Student: The target is a cold shock domain-containing protein from Photobacterium, possibly just one domain of it. Its sequence is: MKTIAIVKWFDKERGHGFCNEFCVIKGDVISSNDVFIHYSDIESQGFKKLNKGELIKCSIVRTERGTQAREITRFVK

The starting antibody Fv is: VH: QVQLQESGPGLVKPSETLSLTCSVSGASITTDDWIWIRQPAGKGLEWIGRFSYYIDTDYNPSLRSRVTMSVDTSKNQFSLKLTSVTAADTAVYYCARSNLRSPDYDVFHYWGQGTLVTVSS VL: DIQMTQSPATLSASVGDRVSITCRASQSIDDSLAWYQQKPGKAPKLLIYKASTLQSGVPSRFSGSGSGSEFTLTISSLQPDDFAIYYCQQYKSLPITFGQGTKVEIK

Predicted structure:
Amino acid sequence: MKTIAIVKWFDKERGHGFCNEFCVIKGDVISSNDVFIHYSDIESQGFKKLNKGELIKCSIVRTERGTQAREITRFVK
Amino acid sequence: QVQLQESGPGLVKPSETLSLTCSVSGASITTDDWIWIRQPAGKGLEWIGRFSYYIDTDYNPSLRSRVTMSVDTSKNQFSLKLTSVTAADTAVYYCARSNLRSPDYDVFHYWGQGTLVTVSS
Amino acid sequence: DIQMTQSPATLSASVGDRVSITCRASQSIDDSLAWYQQKPGKAPKLLIYKASTLQSGVPSRFSGSGSGSEFTLTISSLQPDDFAIYYCQQYKSLPITFGQGTKVEIK
Repeated sequence: MKTIAIVKWFDKERGHGFCNEFCVIKGDVISSNDVFIHYSDIESQGFKKLNKGELIKCSIVRTERGTQAREITRFVK
Repeated sequence: QVQLQESGPGLVKPSETLSLTCSVSGASITTDDWIWIRQPAGKGLEWIGRFSYYIDTDYNPSLRSRVTMSVDTSKNQFSLKLTSVTAADTAVYYCARSNLRSPDYDVFHYWGQGTLVTVSS
Repeated sequence: DIQMTQSPATLSASVGDRVSITCRASQSIDDSLAWYQQKPGKAPKLLIYKASTLQSGVPSRFSGSGSGSEFTLTISSLQPDDFAIYYCQQYKSLPITFGQGTKVEIK
């Protein structure tokens, strides 16, 4: 199941960062829980980089290593 | 409050393997990054490597062929092995913690007390 | 590897003095620089990160400045508790590297 998240920060050189689940209707985060982003999970044709404050669509999964975002695409309104 | 405590033998013979364990209390070892740093007597600090659940483990290239890090989540401990030691590996060894969730994630907020390891015949 | 060079190696000062320690990086590290204080027999303690951000619980007499390849740690009014060895650390690129240290001692 896919949801919307907002990028908290992303290290473009090392290829990882964090996001938070975001409610578009309220314009605010749903939870302060940090969700991990790895560049290999970004579904993009170009450089796999994200910007702080960017909205993304993703699946949020729980792993032994914590909560991670998968199948990440940019959110288009 | 987070506390880290190094343990292991204080004396290791040349050519053998140095093994150290860091015990963590006050936080789960799965929540952040964990680091080994060493300091020879009267000298500066040397970063050995960083273990992370989220990103690849990184080692100092100068030590990579001899160093391994591992974790035991059931005991809330992480460990260092350094093989084929010489007198040059004599140092105080520190374990440390950094905040993976910060963009400044390779900054070390919590340190253990350190444990002296002497490599001697 | 990014080499970090501190100056001076030893600094003799009196209580109340304003002191400064310089750290130079062999290439630009933007603002990815931290400062640590280490007292004899103790582990280093984080003072400053991101070149100028004061770590929680650190006295305001400590400040950091600089960006790129040259950085300064300043203690505005030296206190007896401040006699220690100070290290800078870059975290822009792996491997993480430290300066060789600056000893601040009583004159």

Where is the site?

Tutor: It spans target strand residues K8, W9, D11, H16, F18, F36, G66 and T67, and loop residues E13, R14, D34 and R65. Structures and binding effects alike are computed, not measured. Numbering is sequential along each chain; antibody residues are marked VH or VL, and unmarked ones are the target's. Each mutant is built on and compared with the reference, the best design so far.

Student: VH I55, in CDR-H2, packs against H16 and F36. What does VH I55T do?

Tutor: Predicted binding is essentially unchanged, so the reference stays. The mutant's pose is too uncertain to show what threonine touches.

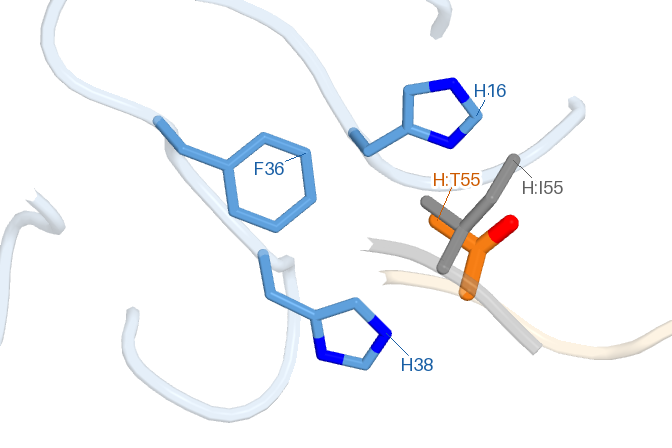
VH I55T beside H16, F36 and H38, with the old side chain gray, the new one orange and target residues blue. Only one of the repeated predictions is pictured each time, with dashes for its possible hydrogen bonds; the text follows the consensus of the predictions, so the two can differ.

Student: VL S93, in CDR-L3, grazes R14. And VL S93Y?

Tutor: Again, predicted affinity holds level, and the substitution is not kept. Tyrosine only brushes E13 and R14, apparently too lightly to matter.

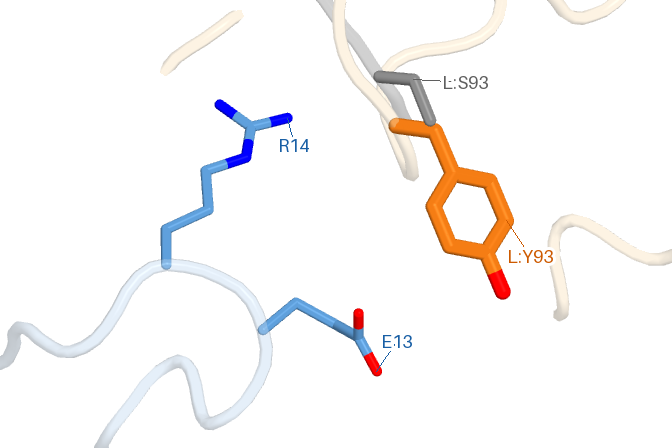
VL S93Y with E13 and R14.

Student: In CDR-H3, VH L100 packs on F18, VH S102 grazes W9, and VH Y105 lies against W9, R14 and H16, hydrogen-bonding to D11 and R14. VL Y91 makes a backbone hydrogen bond with R14. What about VH L100Y, S102Q and Y105I with VL Y91L?

Tutor: Predicted binding is reduced, with no reliable pose. Isoleucine lacks the ring and hydroxyl of VH Y105, a plausible cause, though any of the substitutions could contribute.

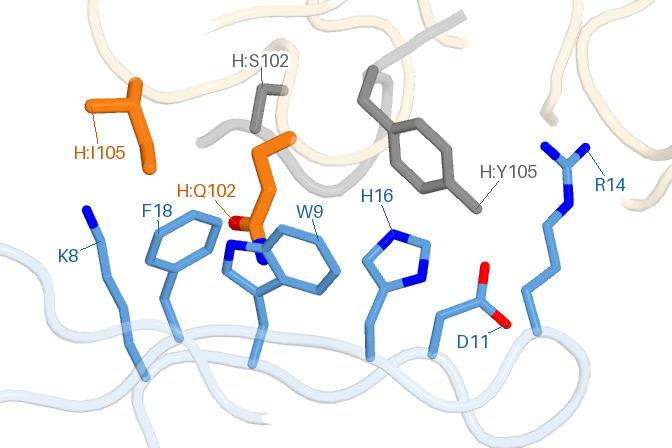
VH Y105I and S102Q overlaid on the reference pose, near W9, D11, R14 and H16.

Student: VH R101 packs on F18 and D34 and has a backbone hydrogen bond with W9. VH T31 and D56 make no steady contact. Suppose VH T31Q, D56G and R101Y join VL S93Y?

Tutor: Predicted binding is improved, and this becomes the reference. VH Y101 keeps the arginine's contacts, perhaps with a ring better suited to F18. VL Y93 now packs on E13, while VH Q31 and G56 still have no steady partner. No single substitution can take the credit.

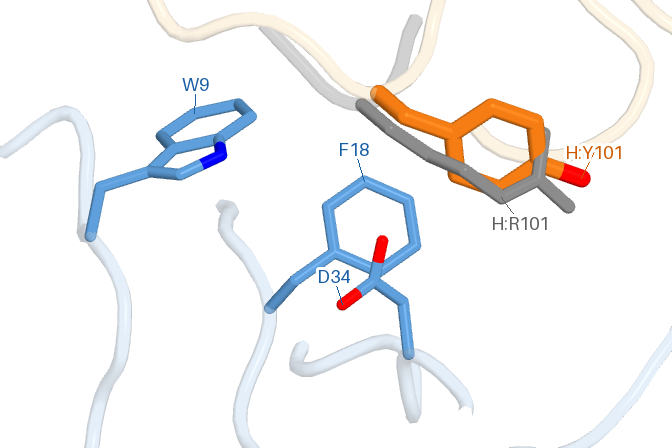
VH R101Y with W9, F18 and D34.

Student: VH Y105 now also hydrogen-bonds to H16, and VL L94 packs on R14. How does VH Y105L fare with VL Y91E and L94R?

Tutor: Predicted affinity falls sharply, and the pose is uncertain. Leucine cannot make the tyrosine's side-chain hydrogen bonds, and VL R94 might repel R14.

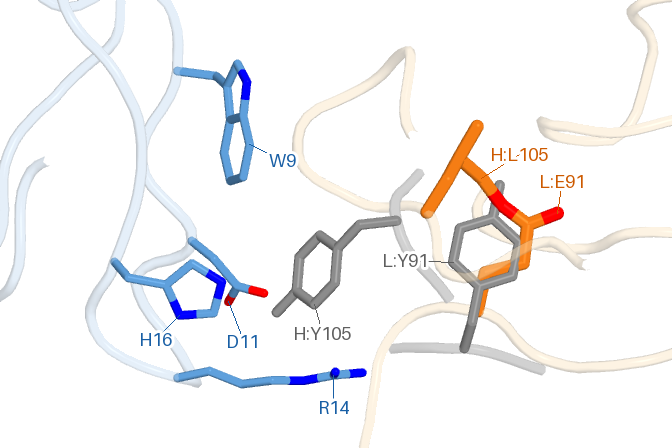
VH Y105L and VL Y91E overlaid on the reference pose, near W9, D11, R14 and H16.

Student: VH P103 rests on W9. What if VH I55W, P103T and Y105D, with VL Y93D, alter that contact, the packing on H16, F36 and E13, and the VH Y105 hydrogen bonds?

Tutor: The calculation strongly disfavors it and yields no dependable pose. The aspartates would bring negative charge near D11 and E13, and tryptophan may crowd its neighbors.

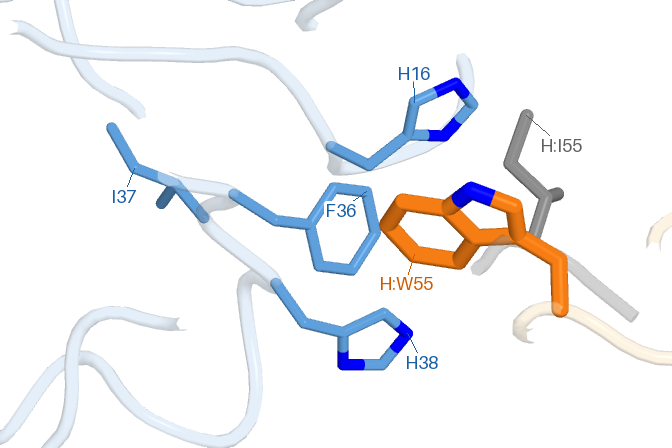
VH I55W overlaid on the reference pose, near H16, F36, I37 and H38.

Student: And VH L100V alone, shortening a side chain that packs on F18?

Tutor: Predicted affinity rises, so valine enters the reference. It only skims W9 and F18, and VH Y54 loses its hydrogen bond to the R65 backbone. The contacts do not explain the gain.

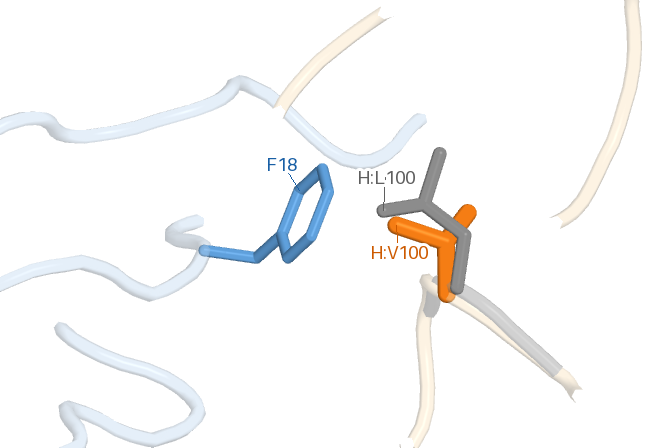
VH L100V beside F18.

Student: VH D106 forms a salt bridge with R14. What about VH Y105R and D106H with VL Y93H, which also replace the tyrosines against W9 and E13?

Tutor: Predicted binding is greatly reduced, and no trustworthy pose emerges. Removing the acid while adding an arginine probably makes a poor setting for positively charged R14.

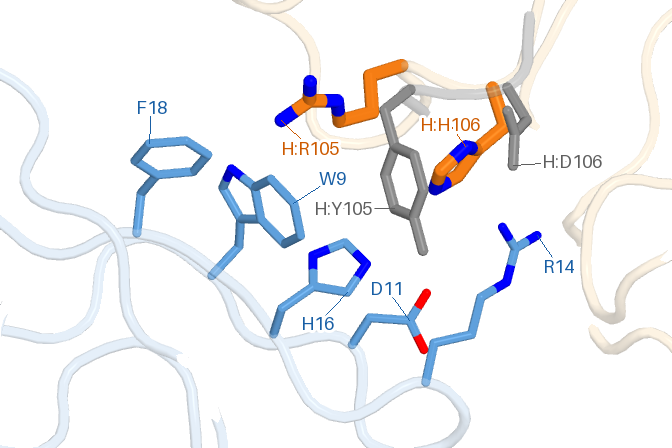
VH Y105R and D106H overlaid on the reference pose, near W9, D11, R14 and H16.

Student: What about VH P103K and Y105H with VL Y91D? The old VH residues both pack on W9, and both tyrosines hydrogen-bond with R14.

Tutor: Predicted affinity drops steeply, although many contacts survive. VH K103 packs on W9, and VL D91 keeps the backbone bond. VH I55 even regains F36, and VL K92 a backbone bond with R14. VH H105 packs on W9 and H16 and bonds to R14 and H16, but loses D11, which may be part of the cost.

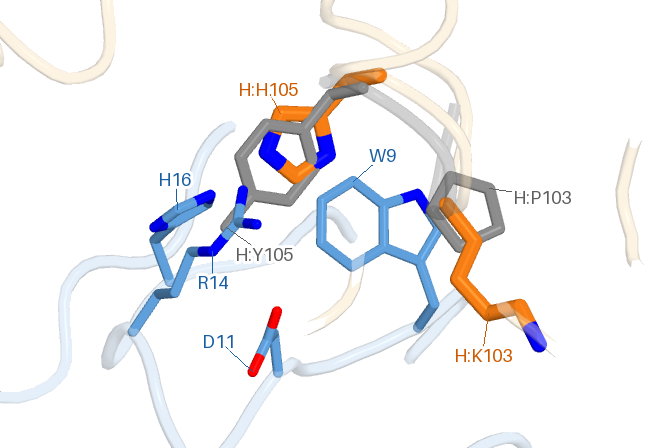
VH Y105H and P103K with W9, D11, R14 and H16.

Student: VH Y53 now just brushes R65, as VH S102 does W9, while VL Y91 and L94 contact R14. What comes of VH Y53Q and S102N with VL Y91L and L94D?

Tutor: This mutant is heavily disfavored by the calculation, and its placement is unclear. An acid near R14 sounds attractive, but may not replace leucine's packing; the other substitutions could equally be responsible.

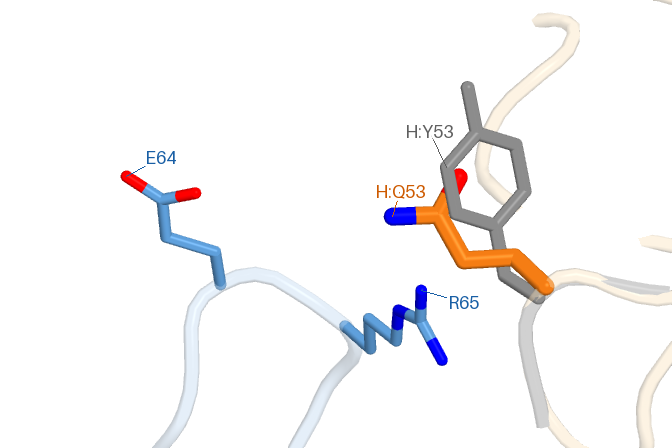
VH Y53Q overlaid on the reference pose, near E64 and R65.

Student: Consider VH V100L, Y101F, P103N and D106E. The old residues respectively skim W9 and F18, pack on F18 and D34, rest on W9, and pair with R14.

Tutor: Predicted binding is much reduced, with no reliable pose. Most of these substitutions are conservative, but losing proline may loosen the loop, and the longer glutamate may misalign the salt bridge.

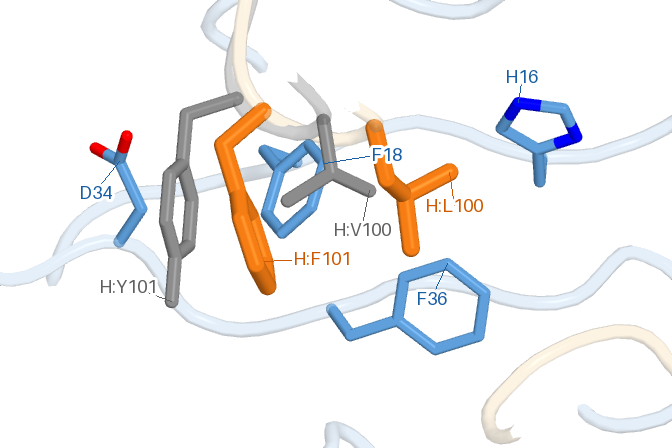
VH Y101F and V100L with H16, F18, D34 and F36.

Student: VH S52, in CDR-H2, has no steady target contact. What does VH S52H do?

Tutor: Predicted affinity falls a long way, and the pose becomes uncertain. Contacts offer no explanation; perhaps the larger ring disturbs the loop that faces F36 and R65.

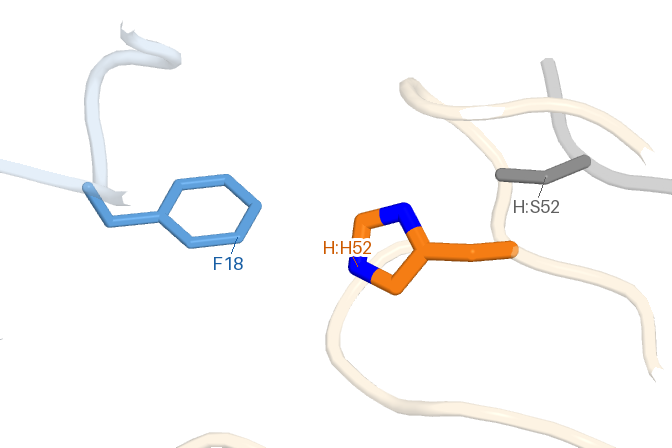
VH S52H with F18.

Student: In the reference, VH Y53 grazes R65, VH I55 packs on H16, and VL S32 has no steady partner. How about VH Y53R and I55T with VL S32K?

Tutor: The calculation favors this mutant, making it the reference. VH R53 hydrogen-bonds to the R65 backbone, VH T55 packs on H16 and F36, and VL K32 makes no steady contact. VH Y54 loses G66, and VH Y105 its bond to H16. The new backbone bond may help, but is not tested separately, and VH I55T alone was neutral earlier.

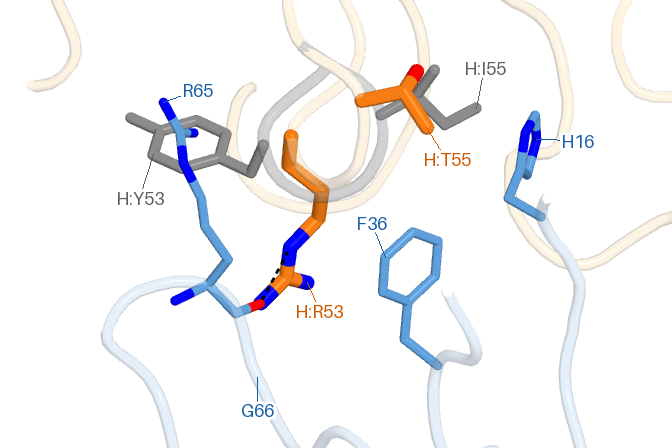
VH I55T and Y53R with H16, F36, R65 and G66.

Student: VH Y105 packs on W9, D11, R14 and H16, and hydrogen-bonds to D11 and R14. What does VH Y105H do by itself?

Tutor: Predicted binding is reduced. Histidine still packs on W9 and R14 and bonds to D11, but loses the R14 hydrogen bond and the packing on D11 and H16. It seems too short to span everything tyrosine reaches.

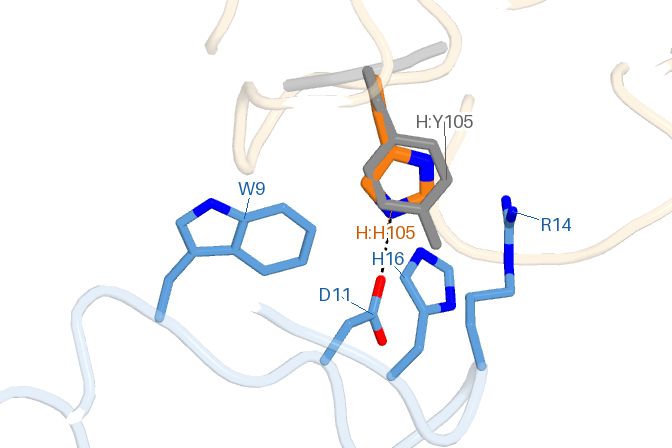
VH Y105H with W9, D11, R14 and H16.

Student: And VH S102G and Y105R with VL I96M? Besides that tyrosine, this replaces light touches on W9 and R14.

Tutor: There is a large fall in predicted affinity, and no dependable pose. Arginine may be repelled by R14, and glycine could make the loop floppier.

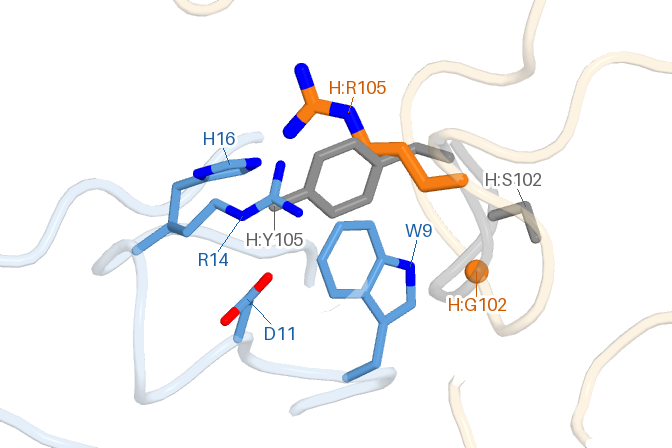
VH Y105R and S102G overlaid on the reference pose, near W9, D11, R14 and H16.

Student: What about VH S102D, Y105A and D106T with VL L94V? The serine grazes W9, and the other old residues all engage R14.

Tutor: Predicted binding is far weaker, with the pose unresolved. Stripping the ring, the salt bridge and part of the leucine together probably leaves R14 poorly held.

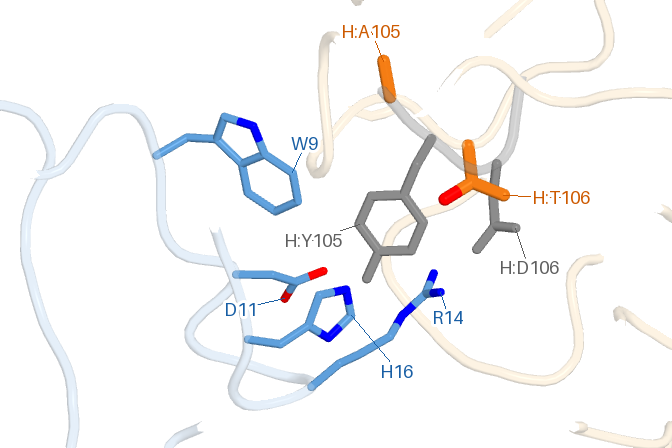
VH Y105A and D106T overlaid on the reference pose, near W9, D11, R14 and H16.

Student: Which design is best overall?

Tutor: The one carrying VH T31Q, Y53R, I55T, D56G, L100V and R101Y with VL S32K and S93Y. Its predicted binding is greatly improved over the start, with moderate confidence in the modelled interface. Its sequence is: VH: QVQLQESGPGLVKPSETLSLTCSVSGASITQDDWIWIRQPAGKGLEWIGRFSRYTGTDYNPSLRSRVTMSVDTSKNQFSLKLTSVTAADTAVYYCARSNVYSPDYDVFHYWGQGTLVTVSS VL: DIQMTQSPATLSASVGDRVSITCRASQSIDDKLAWYQQKPGKAPKLLIYKASTLQSGVPSRFSGSGSGSEFTLTISSLQPDDFAIYYCQQYKYLPITFGQGTKVEIK

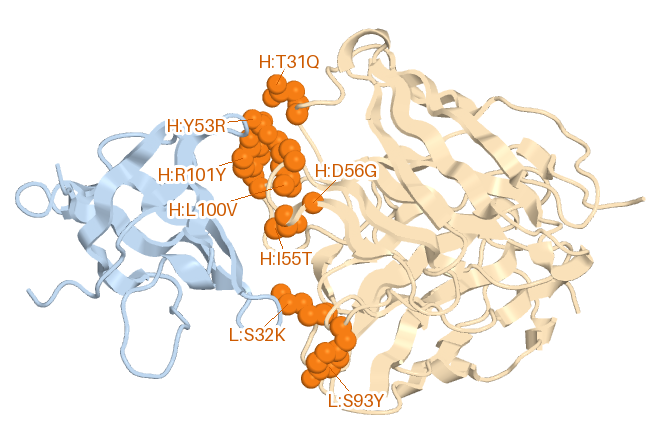
The final complex, with the target pale blue, the binder pale orange and side chains that differ from the start as orange spheres.

Student: So what does this target want from a binder?

Tutor: The predictions favor tyrosine at VH 105, packing among W9, D11, R14 and H16 and hydrogen-bonding to D11 and R14. Every mutant replacing it is disfavored, though only histidine is tested alone. R14 is also held by the acid of VH D106, hydrophobic VL L94 and a backbone bond with VL Y91, while VL Y93 packs on neighboring E13.

The target's exposed aromatics are met by rings: VH P103 on W9, VH Y101 on F18, and VH Y54 on F18 and F36. Compact VH T55 fits against H16 and F36, and VH R53 reaches the R65 backbone. Most of these preferences rest on modelled contacts and combined substitutions.

Single substitutions favor valine over leucine at VH 100 and warn against histidine in place of the small VH S52. More tentatively, the predictions argue against adding positive charge beside R14 or changing several of its partners at once.